The site on this putative SPP1-family phage head-tail adaptor from Paenibacillus poses a problem of mixed chemistry. A loop crowded with acidic side chains and a lysine adjoins a short helix and several aromatic and basic residues, so an antibody Fv must cover nonpolar surface while satisfying charges of both signs. All structures and binding effects described here, however plausible, are computed predictions rather than measurements.

The target sequence is: MNAGKFKPIELWGNVETTNELLETDISANKIRTVWAELIPRTGAMLRGEADTIISKCTHKFKMRYGSGKDIEEDMWFVYRGQRFDIKFILNPRFKDESLEIFVEEVVR

The starting Fv is: VH: EVQLVESGGGLVKPGGSLKLSCTASGFTFRNYPMSWVRQTPEKRLEWVAFIIYSGTRMYYPDTVKGRFTISRDNAENTLYLQMSSLKSEDTAIYYCAREDQNTPAYWGLGTTLTVSS VL: DIQMTQSPSSLSASLGGRVTITCKASQDVYKAVAWYQHKPGKGPRLLIHYASTLQPGIPSRFSGSGSGRDYSFSISNLEPEDVATYYCLQTFGLDSFGAGTKLELK

In silico complex, binder last:
């Protein structure tokens, strides 16, 4: 595997399944691996009317559009045993066609 | 059995509009992202639009952005593609696809759009 | 944009034989590569996703491999129903397909 800034991150979500009684079950499951850059929150946030949800985020995951187009705010990431809850998904107007996903690290 | 049936194709003059439909059956439609992919006369496959399972986020390539709108009606198990400002290069067979794990996995038979004077 | 350069554009092979089709990505796509079979009058059929994962119901004589920019797809023990056009797809960036490979039997 070529070394680079993208790392293999687990995408998790709640999955509906039908049990042996044909009833709907919902359980947490790994959905797939997403290659993303994990960036600790640094630098300036948007000023003024900035959303308080963004100010609570500890990290940002940056990935290509195709890698993350199916990700929703009710999902979460796991990397090296650490859980990161998705809080906000931003599609910046940069020409590189990336997604920025703001997360809060779950602390025990 | 997963089934996807596209309809609404036809002959349209340049600058015109057309709305494609895709009716889904054999699976729980609201649980899956959906996409439109077209095959050009040159036999190239081109992704056209993607919509997340909830319908709240949609993605398009620059070639159709602003002219095409993907939408879904989860109560009617139907996916739509509203096309406007049509160009001759939009001539293609349009396929509806169900996305599994971020990959178009099940496809319909397609519906043909011809844009010609 | 990520380009997928698929080779060859066409090939001809004997029943029971083996063929290999390649796709080279313009950048690393981290195994986000799928392979499709397409026959006239039908929709494309997904054979392999994530470079090497065989879809349910697809015979094991179909296989895929690769990493980085270089991906390969093979069919062993060719059968008459394998006559088709085959496409690769990358899903790491905005979806893009290879140009296709038309397979014929001798």
């Amino acid at each position: 595997m070529n070394a680079g800034k993208f790392k293999p991150i687990e995408l998790w979500g709640n999955v509906e399944t039908t049990n042996e009684l044909l009833e709907t079950d919902i359980s947490a499951n790994k959905i797939r691996t997403v290659w993303a850059e994990l960036i600790p929150r640094t630098g300036a946030m948007l000023r003024g009317e900035a959303d308080t949800i963004i100010s609570k985020c500890t990290h940002k995951f940056k990935m290509r559009y195709g890698s993350g187009k199916d990700i929703e705010e009710d999902m979460w990431f796991v990397y090296r045993g650490q859980r990161f809850d998705i809080k906000f998904i931003l599609n910046p107007r940069f020409k590189d066609e990336s997604l920025e996903i703001f997360v809060e690290e779950v602390v025990r | 059995e997963v089934q996807l049936v596209e309809s609404g194709g036809g002959l349209v003059k340049p600058g015109g509009s057309l709305k494609l439909s895709c009716t889904a059956s054999g699976f729980t439609f609201r649980n899956y992202p959906m996409s439109w992919v077209r095959q050009t006369p040159e036999k190239r496959l081109e992704w056209v639009a993607f919509i997340i399972y909830s319908g709240t986020r949609m993605y398009y390539p620059d070639t159709v952005k602003g002219r095409f709108t993907i939408s879904r009606d989860n109560a009617e198990n139907t996916l739509y593609l509203q096309m406007s400002s049509l160009k001759s290069e939009d001539t293609a067979i349009y396929y509806c696809a169900r996305e599994d794990q971020n990959t178009p996995a099940y496809w319909g038979l397609g519906t043909t759009l011809t844009v010609s004077s | 944009d990520i380009q997928m350069t698929q080779s060859p554009s066409s090939l001809s092979a004997s029943l029971g034989g083996r063929v290999t089709i390649t796709c080279k990505a313009s950048q690393d796509v981290y195994k986000a590569v799928a392979w499709y079979q397409h026959k006239p009058g039908k929709g494309p059929r997904l054979l392999i996703h994530y470079a090497s994962t065989l879809q349910p119901g697809i015979p094991s004589r179909f296989s895929g491999s690769g990493s980085g920019r270089d991906y390969s797809f093979s069919i062993s023990n060719l059968e008459p129903e394998d006559v088709a056009t085959y496409y690769c797809l990358q899903t790491f960036g905005l979806d893009s397909f290879g140009a296709g490979t038309k397979l014929e039997l001798k």

Residues are numbered sequentially along each chain, not by an antibody convention. Heavy-chain and light-chain residues belong to the binder, and each variant is compared with the parent sequence, the best design at that point.

## Heavy-chain Met58Thr

The predicted affinity of the Met58Thr variant comes out even with that of the parent sequence. Neither side chain at this CDR-H2 position keeps steady contact with the target, which probably explains the indifference. Methionine is retained.

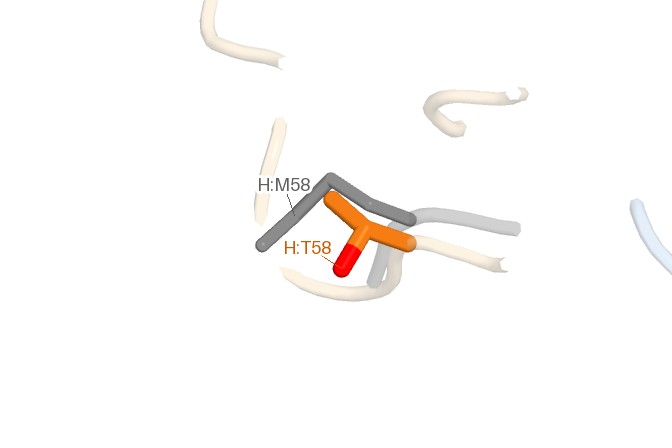
Heavy-chain Met58Thr has no target residue near enough to draw; close-ups show the old side chain in gray, the new in orange and target residues in blue. Throughout, dashed lines are the polar contacts of just the one model drawn; the text goes by what most predictions agree on, which may be fewer bonds.

## Light-chain Ala32Gln

Ala32Gln probably leaves binding about as tight as before. In CDR-L1, alanine makes no steady contact, whereas glutamine hydrogen-bonds to target Ser67. The bond may only repay the cost of removing water from the amide, and the mutation is not kept.

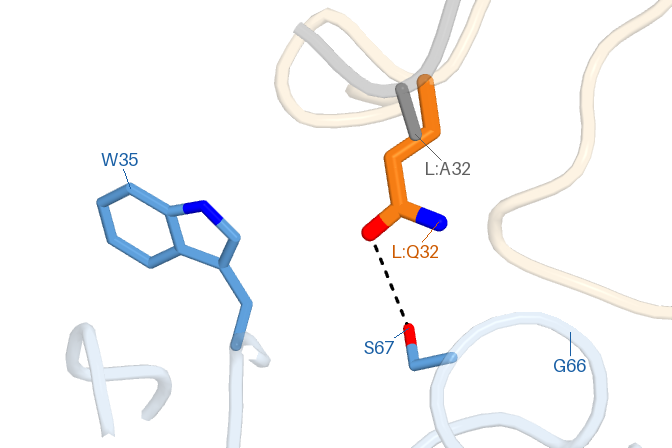
Light-chain Ala32Gln with target Trp35, Gly66 and Ser67.

## Heavy-chain Asn102Tyr

The binder bearing Asn102Tyr is predicted to fall far short of the parent sequence. This CDR-H3 asparagine hydrogen-bonds to the backbone of target Gly66 and rests against Lys69 and Asp70. With tyrosine no reliable binding pose emerges, suggesting that a bulky ring cannot replace the compact amide.

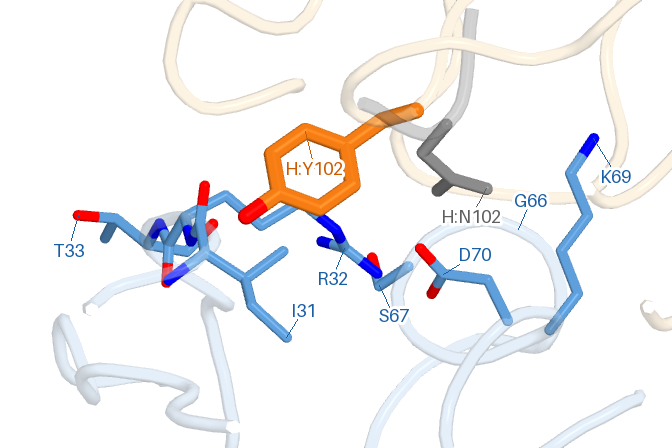
Heavy-chain Asn102Tyr, superimposed on the parent pose, with target Arg32, Gly66, Lys69 and Asp70.

## Heavy-chain Arg57Leu

For predicted binding, Arg57Leu is detrimental. The CDR-H2 arginine forms a salt bridge with target Glu73 and a hydrogen bond to the backbone of Ile71. Leucine's side chain can make neither, a likely reason for the loss, although the variant's placement is uncertain.

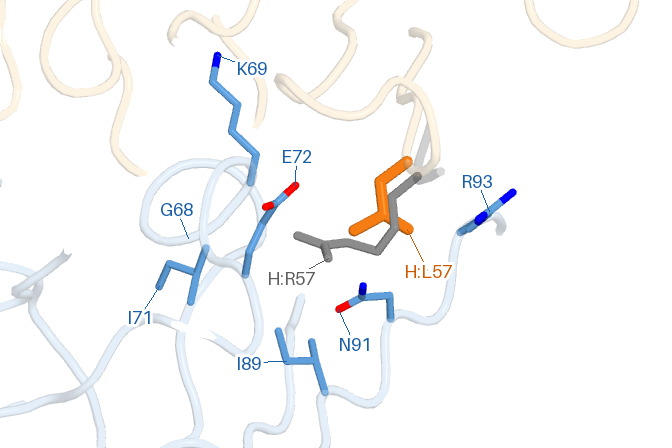
Heavy-chain Arg57Leu with target Lys69, Ile71 and Glu72.

## Heavy-chain Phe50Leu

The Phe50Leu variant is expected to bind far less tightly than the parent sequence. In CDR-H2, the phenylalanine lies against target Lys69 and Asp70, while leucine yields no dependable complex. Since both are hydrophobic, the ring's breadth and flatness appear to matter.

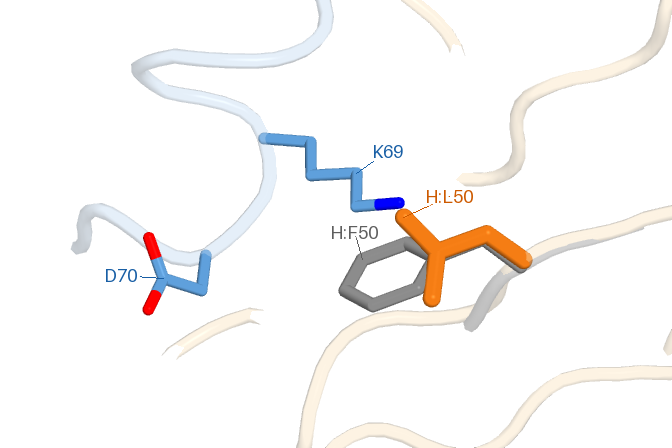
Heavy-chain Phe50Leu, superimposed on the parent pose, with target Lys69 and Asp70.

## Heavy-chain Pro33Phe

Pro33Phe renders the binder much less potent in the prediction. The CDR-H1 proline only grazes target Asp70, and the variant cannot be positioned with confidence. So slight a contact does not explain the loss; phenylalanine may crowd the interface or alter a loop that proline stiffens.

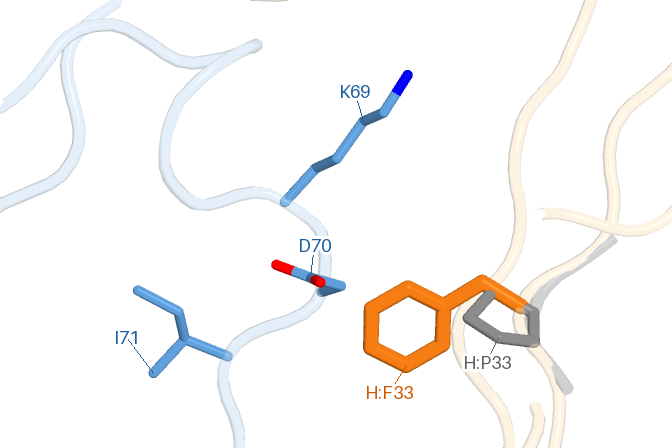
Heavy-chain Pro33Phe, superimposed on the parent pose, with target Lys69, Asp70 and Ile71.

## Light-chain Phe92Tyr

The computed affinity of the Phe92Tyr variant comes out behind that of the parent sequence. This CDR-L3 phenylalanine nestles against target Phe6 and Arg64, and its backbone hydrogen-bonds to that of Ser67. The variant's pose is unresolved, but the added hydroxyl may lack room or a partner.

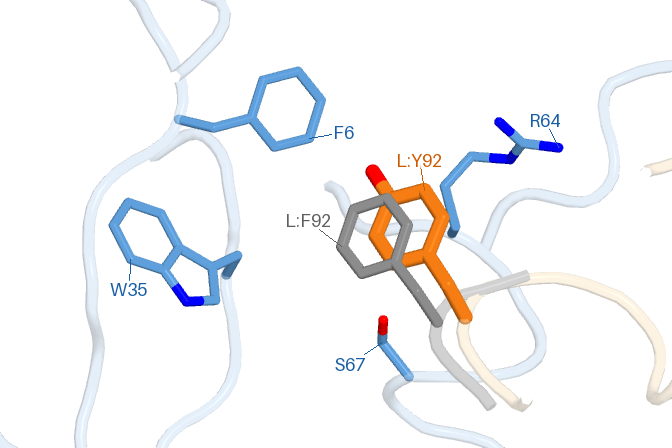
Light-chain Phe92Tyr with target Phe6, Trp35, Arg64 and Ser67.

## Heavy-chain Tyr53Lys

Tyr53Lys probably tightens binding. The CDR-H2 tyrosine simply lies against target Glu72; lysine preserves that contact and adds a backbone hydrogen bond to the same residue. A positive charge should also suit this acidic loop, although no salt bridge appears in this variant. It becomes the parent sequence.

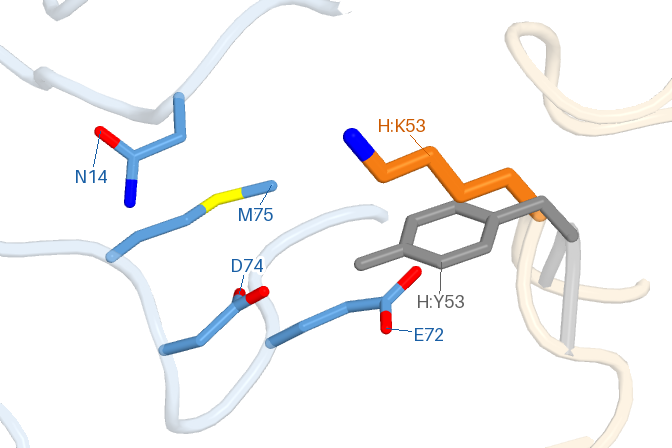
Heavy-chain Tyr53Lys with target Glu72, Asp74 and Met75.

## Heavy-chain Asn102Leu

The binder bearing Asn102Leu is predicted to underperform the parent sequence. Leucine touches target Arg32, Ser67, Lys69 and Asp70 but forfeits asparagine's hydrogen bonds to Asp70 and the Gly66 backbone. Heavy-chain Tyr59 also loses contact with target Leu99. Nonpolar packing seems a poor substitute for hydrogen bonding here.

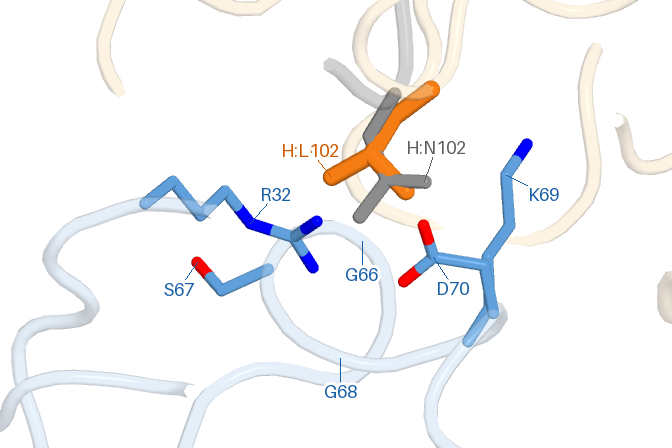
Heavy-chain Asn102Leu with target Arg32, Gly66, Ser67, Lys69 and Asp70.

## Heavy-chain Arg30Pro

For modelled binding, Arg30Pro is roughly neutral. Proline gives up the CDR-H1 arginine's salt bridge with target Glu16, and heavy-chain Tyr59 loses contact with target Lys69. The bridge may contribute little because water competes for both charges. Arginine stays.

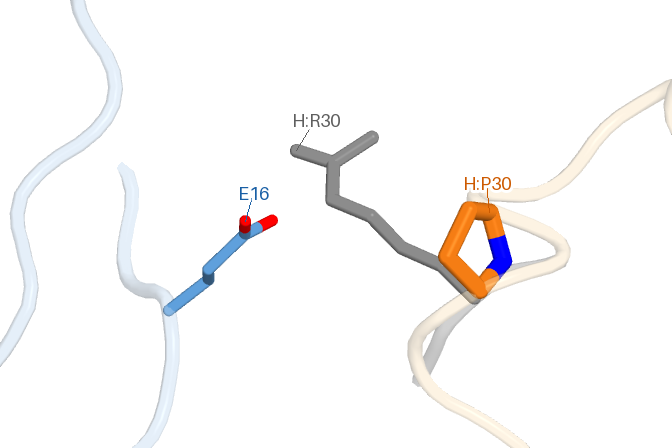
Heavy-chain Arg30Pro with target Glu16.

## Heavy-chain Gln101Ala

The Gln101Ala variant is expected to bind more tightly than the parent sequence. Glutamine in CDR-H3 has no steady partner, whereas alanine sits against target Arg32, and neighboring heavy-chain Asn102 gains a hydrogen bond to target Lys69. The smaller residue may let the loop settle closer. The mutation is kept, although heavy-chain Trp47 and Tyr59 lose contact with target Tyr65 and Leu99, respectively, and heavy-chain Glu99 loses its salt bridge with Lys69.

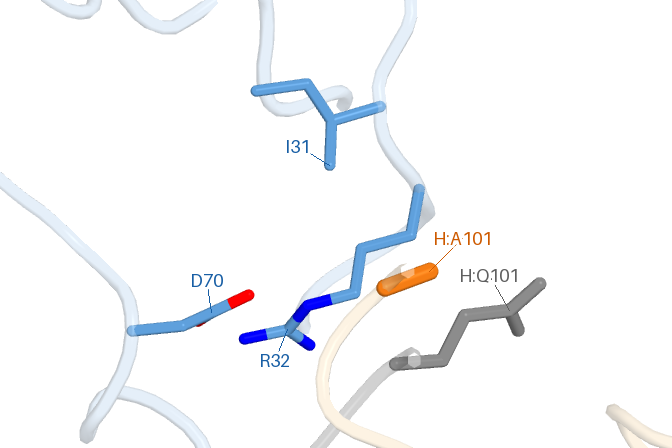
Heavy-chain Gln101Ala with target Ile31, Arg32 and Asp70.

## Heavy-chain Ile52Thr

Ile52Thr renders the binder more potent in the prediction and joins the parent sequence. Both CDR-H2 side chains touch target Glu72, so the difference seems to lie with the neighbors. Heavy-chain Lys53 exchanges packing for a salt bridge with Glu72, and the heavy-chain Ser54 backbone hydrogen-bonds to the same glutamate. Heavy-chain Asn31 also gains a hydrogen bond to the target Glu16 backbone. The smaller, polar threonine plausibly makes room for this network.

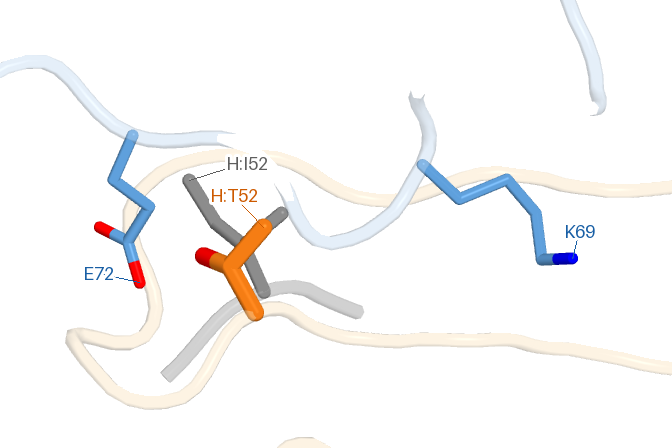
Heavy-chain Ile52Thr with target Lys69 and Glu72.

## Light-chain Ala32Gln in the current parent

The predicted affinity of the Ala32Gln variant again comes out even. Where alanine has no steady contact, glutamine now just brushes target Arg32 and Trp35, while light-chain Tyr50 loses its hydrogen bond to Trp35. The longer side chain seems to offer no net benefit and is not adopted.

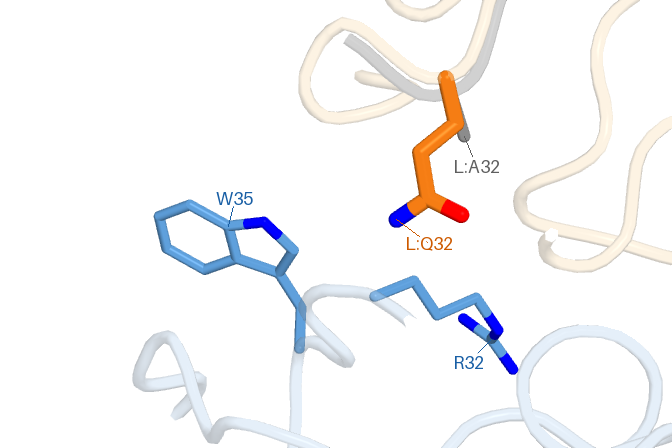
Light-chain Ala32Gln with target Arg32 and Trp35.

## Heavy-chain Asn102Tyr in the current parent

Asn102Tyr probably leaves binding far weaker here too. Asparagine now lies against target Arg32 and Asp70 and hydrogen-bonds to Lys69 and the Gly66 backbone. Tyrosine again gives no trustworthy pose, consistent with a polar niche too confined for the ring.

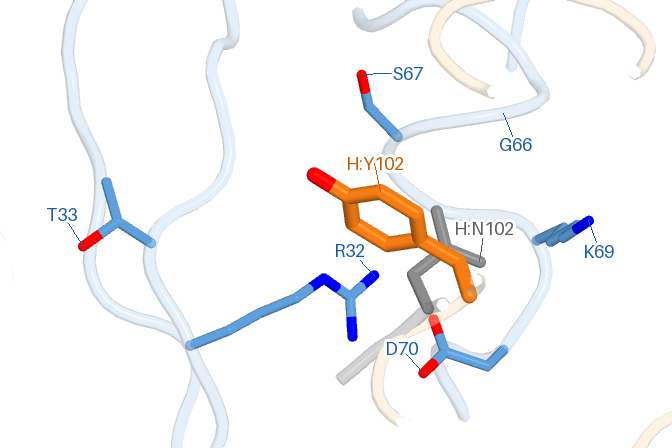
Heavy-chain Asn102Tyr with target Arg32, Gly66, Lys69 and Asp70.

## Heavy-chain Asn102Thr

The binder bearing Asn102Thr is predicted to trail the parent sequence. Threonine touches target Lys69 and hydrogen-bonds to it through the backbone, but loses Gly66, Arg32 and Asp70. The heavy-chain Trp47, Tyr59 and Glu99 contacts lost earlier return, while heavy-chain Lys53 loses its salt bridges with target Glu72 and Asp74, and heavy-chain Asn31 its bond to target Glu16. Being small and polar is apparently insufficient without the amide's reach and geometry.

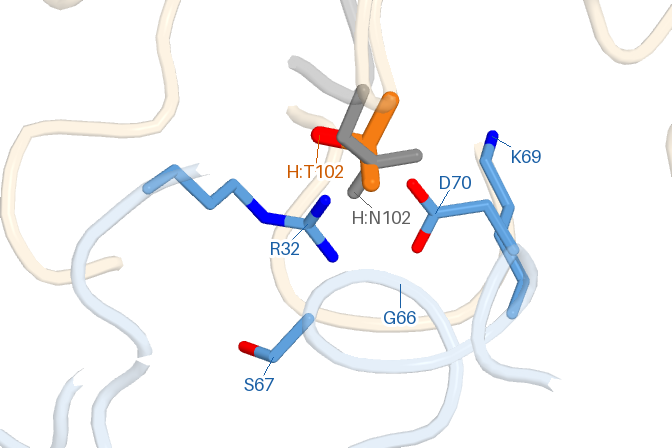
Heavy-chain Asn102Thr with target Arg32, Gly66, Lys69 and Asp70.

## Light-chain Tyr30Arg

For computed binding, Tyr30Arg is about neutral, and it is not kept. The CDR-L1 tyrosine covers target Ala3, Phe6 and Trp35 and hydrogen-bonds to the Ala3 backbone. Arginine retains only the Trp35 contact, and light-chain Tyr50 loses its hydrogen bond to that tryptophan. The contacts do not explain why these losses cost so little.

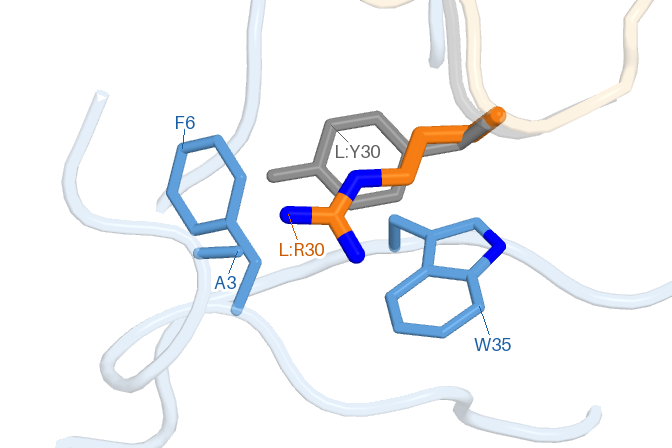
Light-chain Tyr30Arg with target Ala3, Phe6 and Trp35.

## Heavy-chain Thr52Lys

The Thr52Lys variant is expected to bind less tightly than the parent sequence. Lysine keeps threonine's contact with target Glu72 and adds a hydrogen bond to the Ile71 backbone, but heavy-chain Lys53 reverts from bridging Glu72 to merely touching it. Heavy-chain Arg57 and light-chain Ile2 also lose contact with target Ile89 and Arg64, respectively. Like isoleucine, lysine may be too large to allow its neighbor's salt bridge.

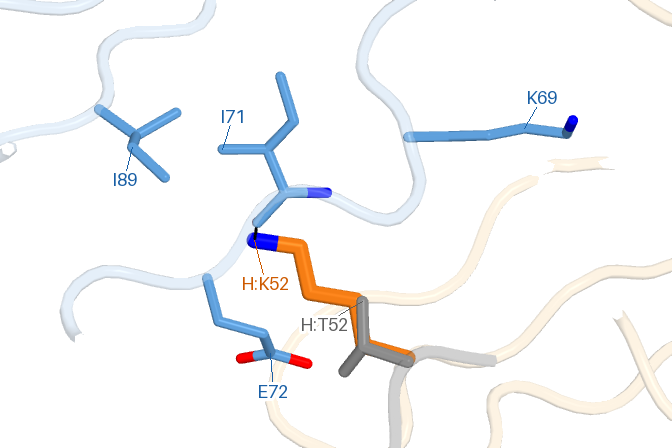
Heavy-chain Thr52Lys with target Lys69, Ile71, Glu72 and Ile89.

## The resulting interface

The best design carries heavy-chain Ile52Thr, Tyr53Lys and Gln101Ala. It is predicted to bind far better than the starting Fv, and its interface is modelled with confidence.

Its sequence is: VH: EVQLVESGGGLVKPGGSLKLSCTASGFTFRNYPMSWVRQTPEKRLEWVAFITKSGTRMYYPDTVKGRFTISRDNAENTLYLQMSSLKSEDTAIYYCAREDANTPAYWGLGTTLTVSS VL: DIQMTQSPSSLSASLGGRVTITCKASQDVYKAVAWYQHKPGKGPRLLIHYASTLQPGIPSRFSGSGSGRDYSFSISNLEPEDVATYYCLQTFGLDSFGAGTKLELK

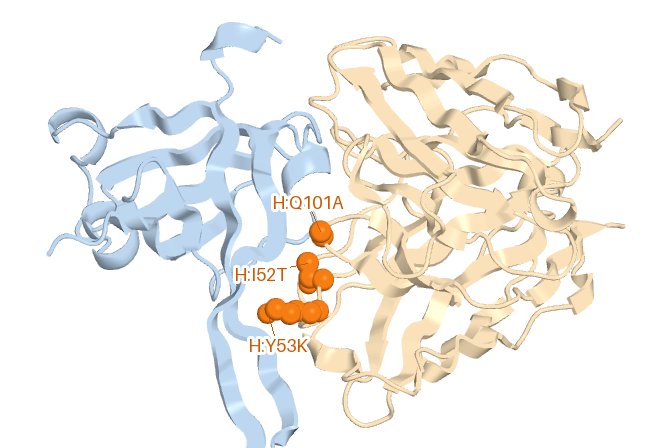
The final complex, with the target in pale blue, the binder in pale orange and side chains that differ from the start as orange spheres.

Against the target's acidic Glu72, Glu73 and Asp74, the predictions favor positive charge at heavy-chain positions 53 and 57, beside a small, polar threonine at 52. Around target Gly66, Lys69 and Asp70, they favor heavy-chain Asn102 for its amide, Phe50 for its flat ring and Pro33, with a small Ala101 against target Arg32. Target Phe6 and Arg64 are better matched by phenylalanine than tyrosine at light-chain position 92.

Heavy-chain positions 30 and 58 and light-chain positions 30 and 32 tolerate the mutations tried, without predicted gain. The predictions argue against bulk at heavy-chain positions 33, 52 and 102, against leucine at 50 or 57, and against replacing the amide at 102, even with threonine. Added positive charge appears useful only where it leaves neighboring interactions intact.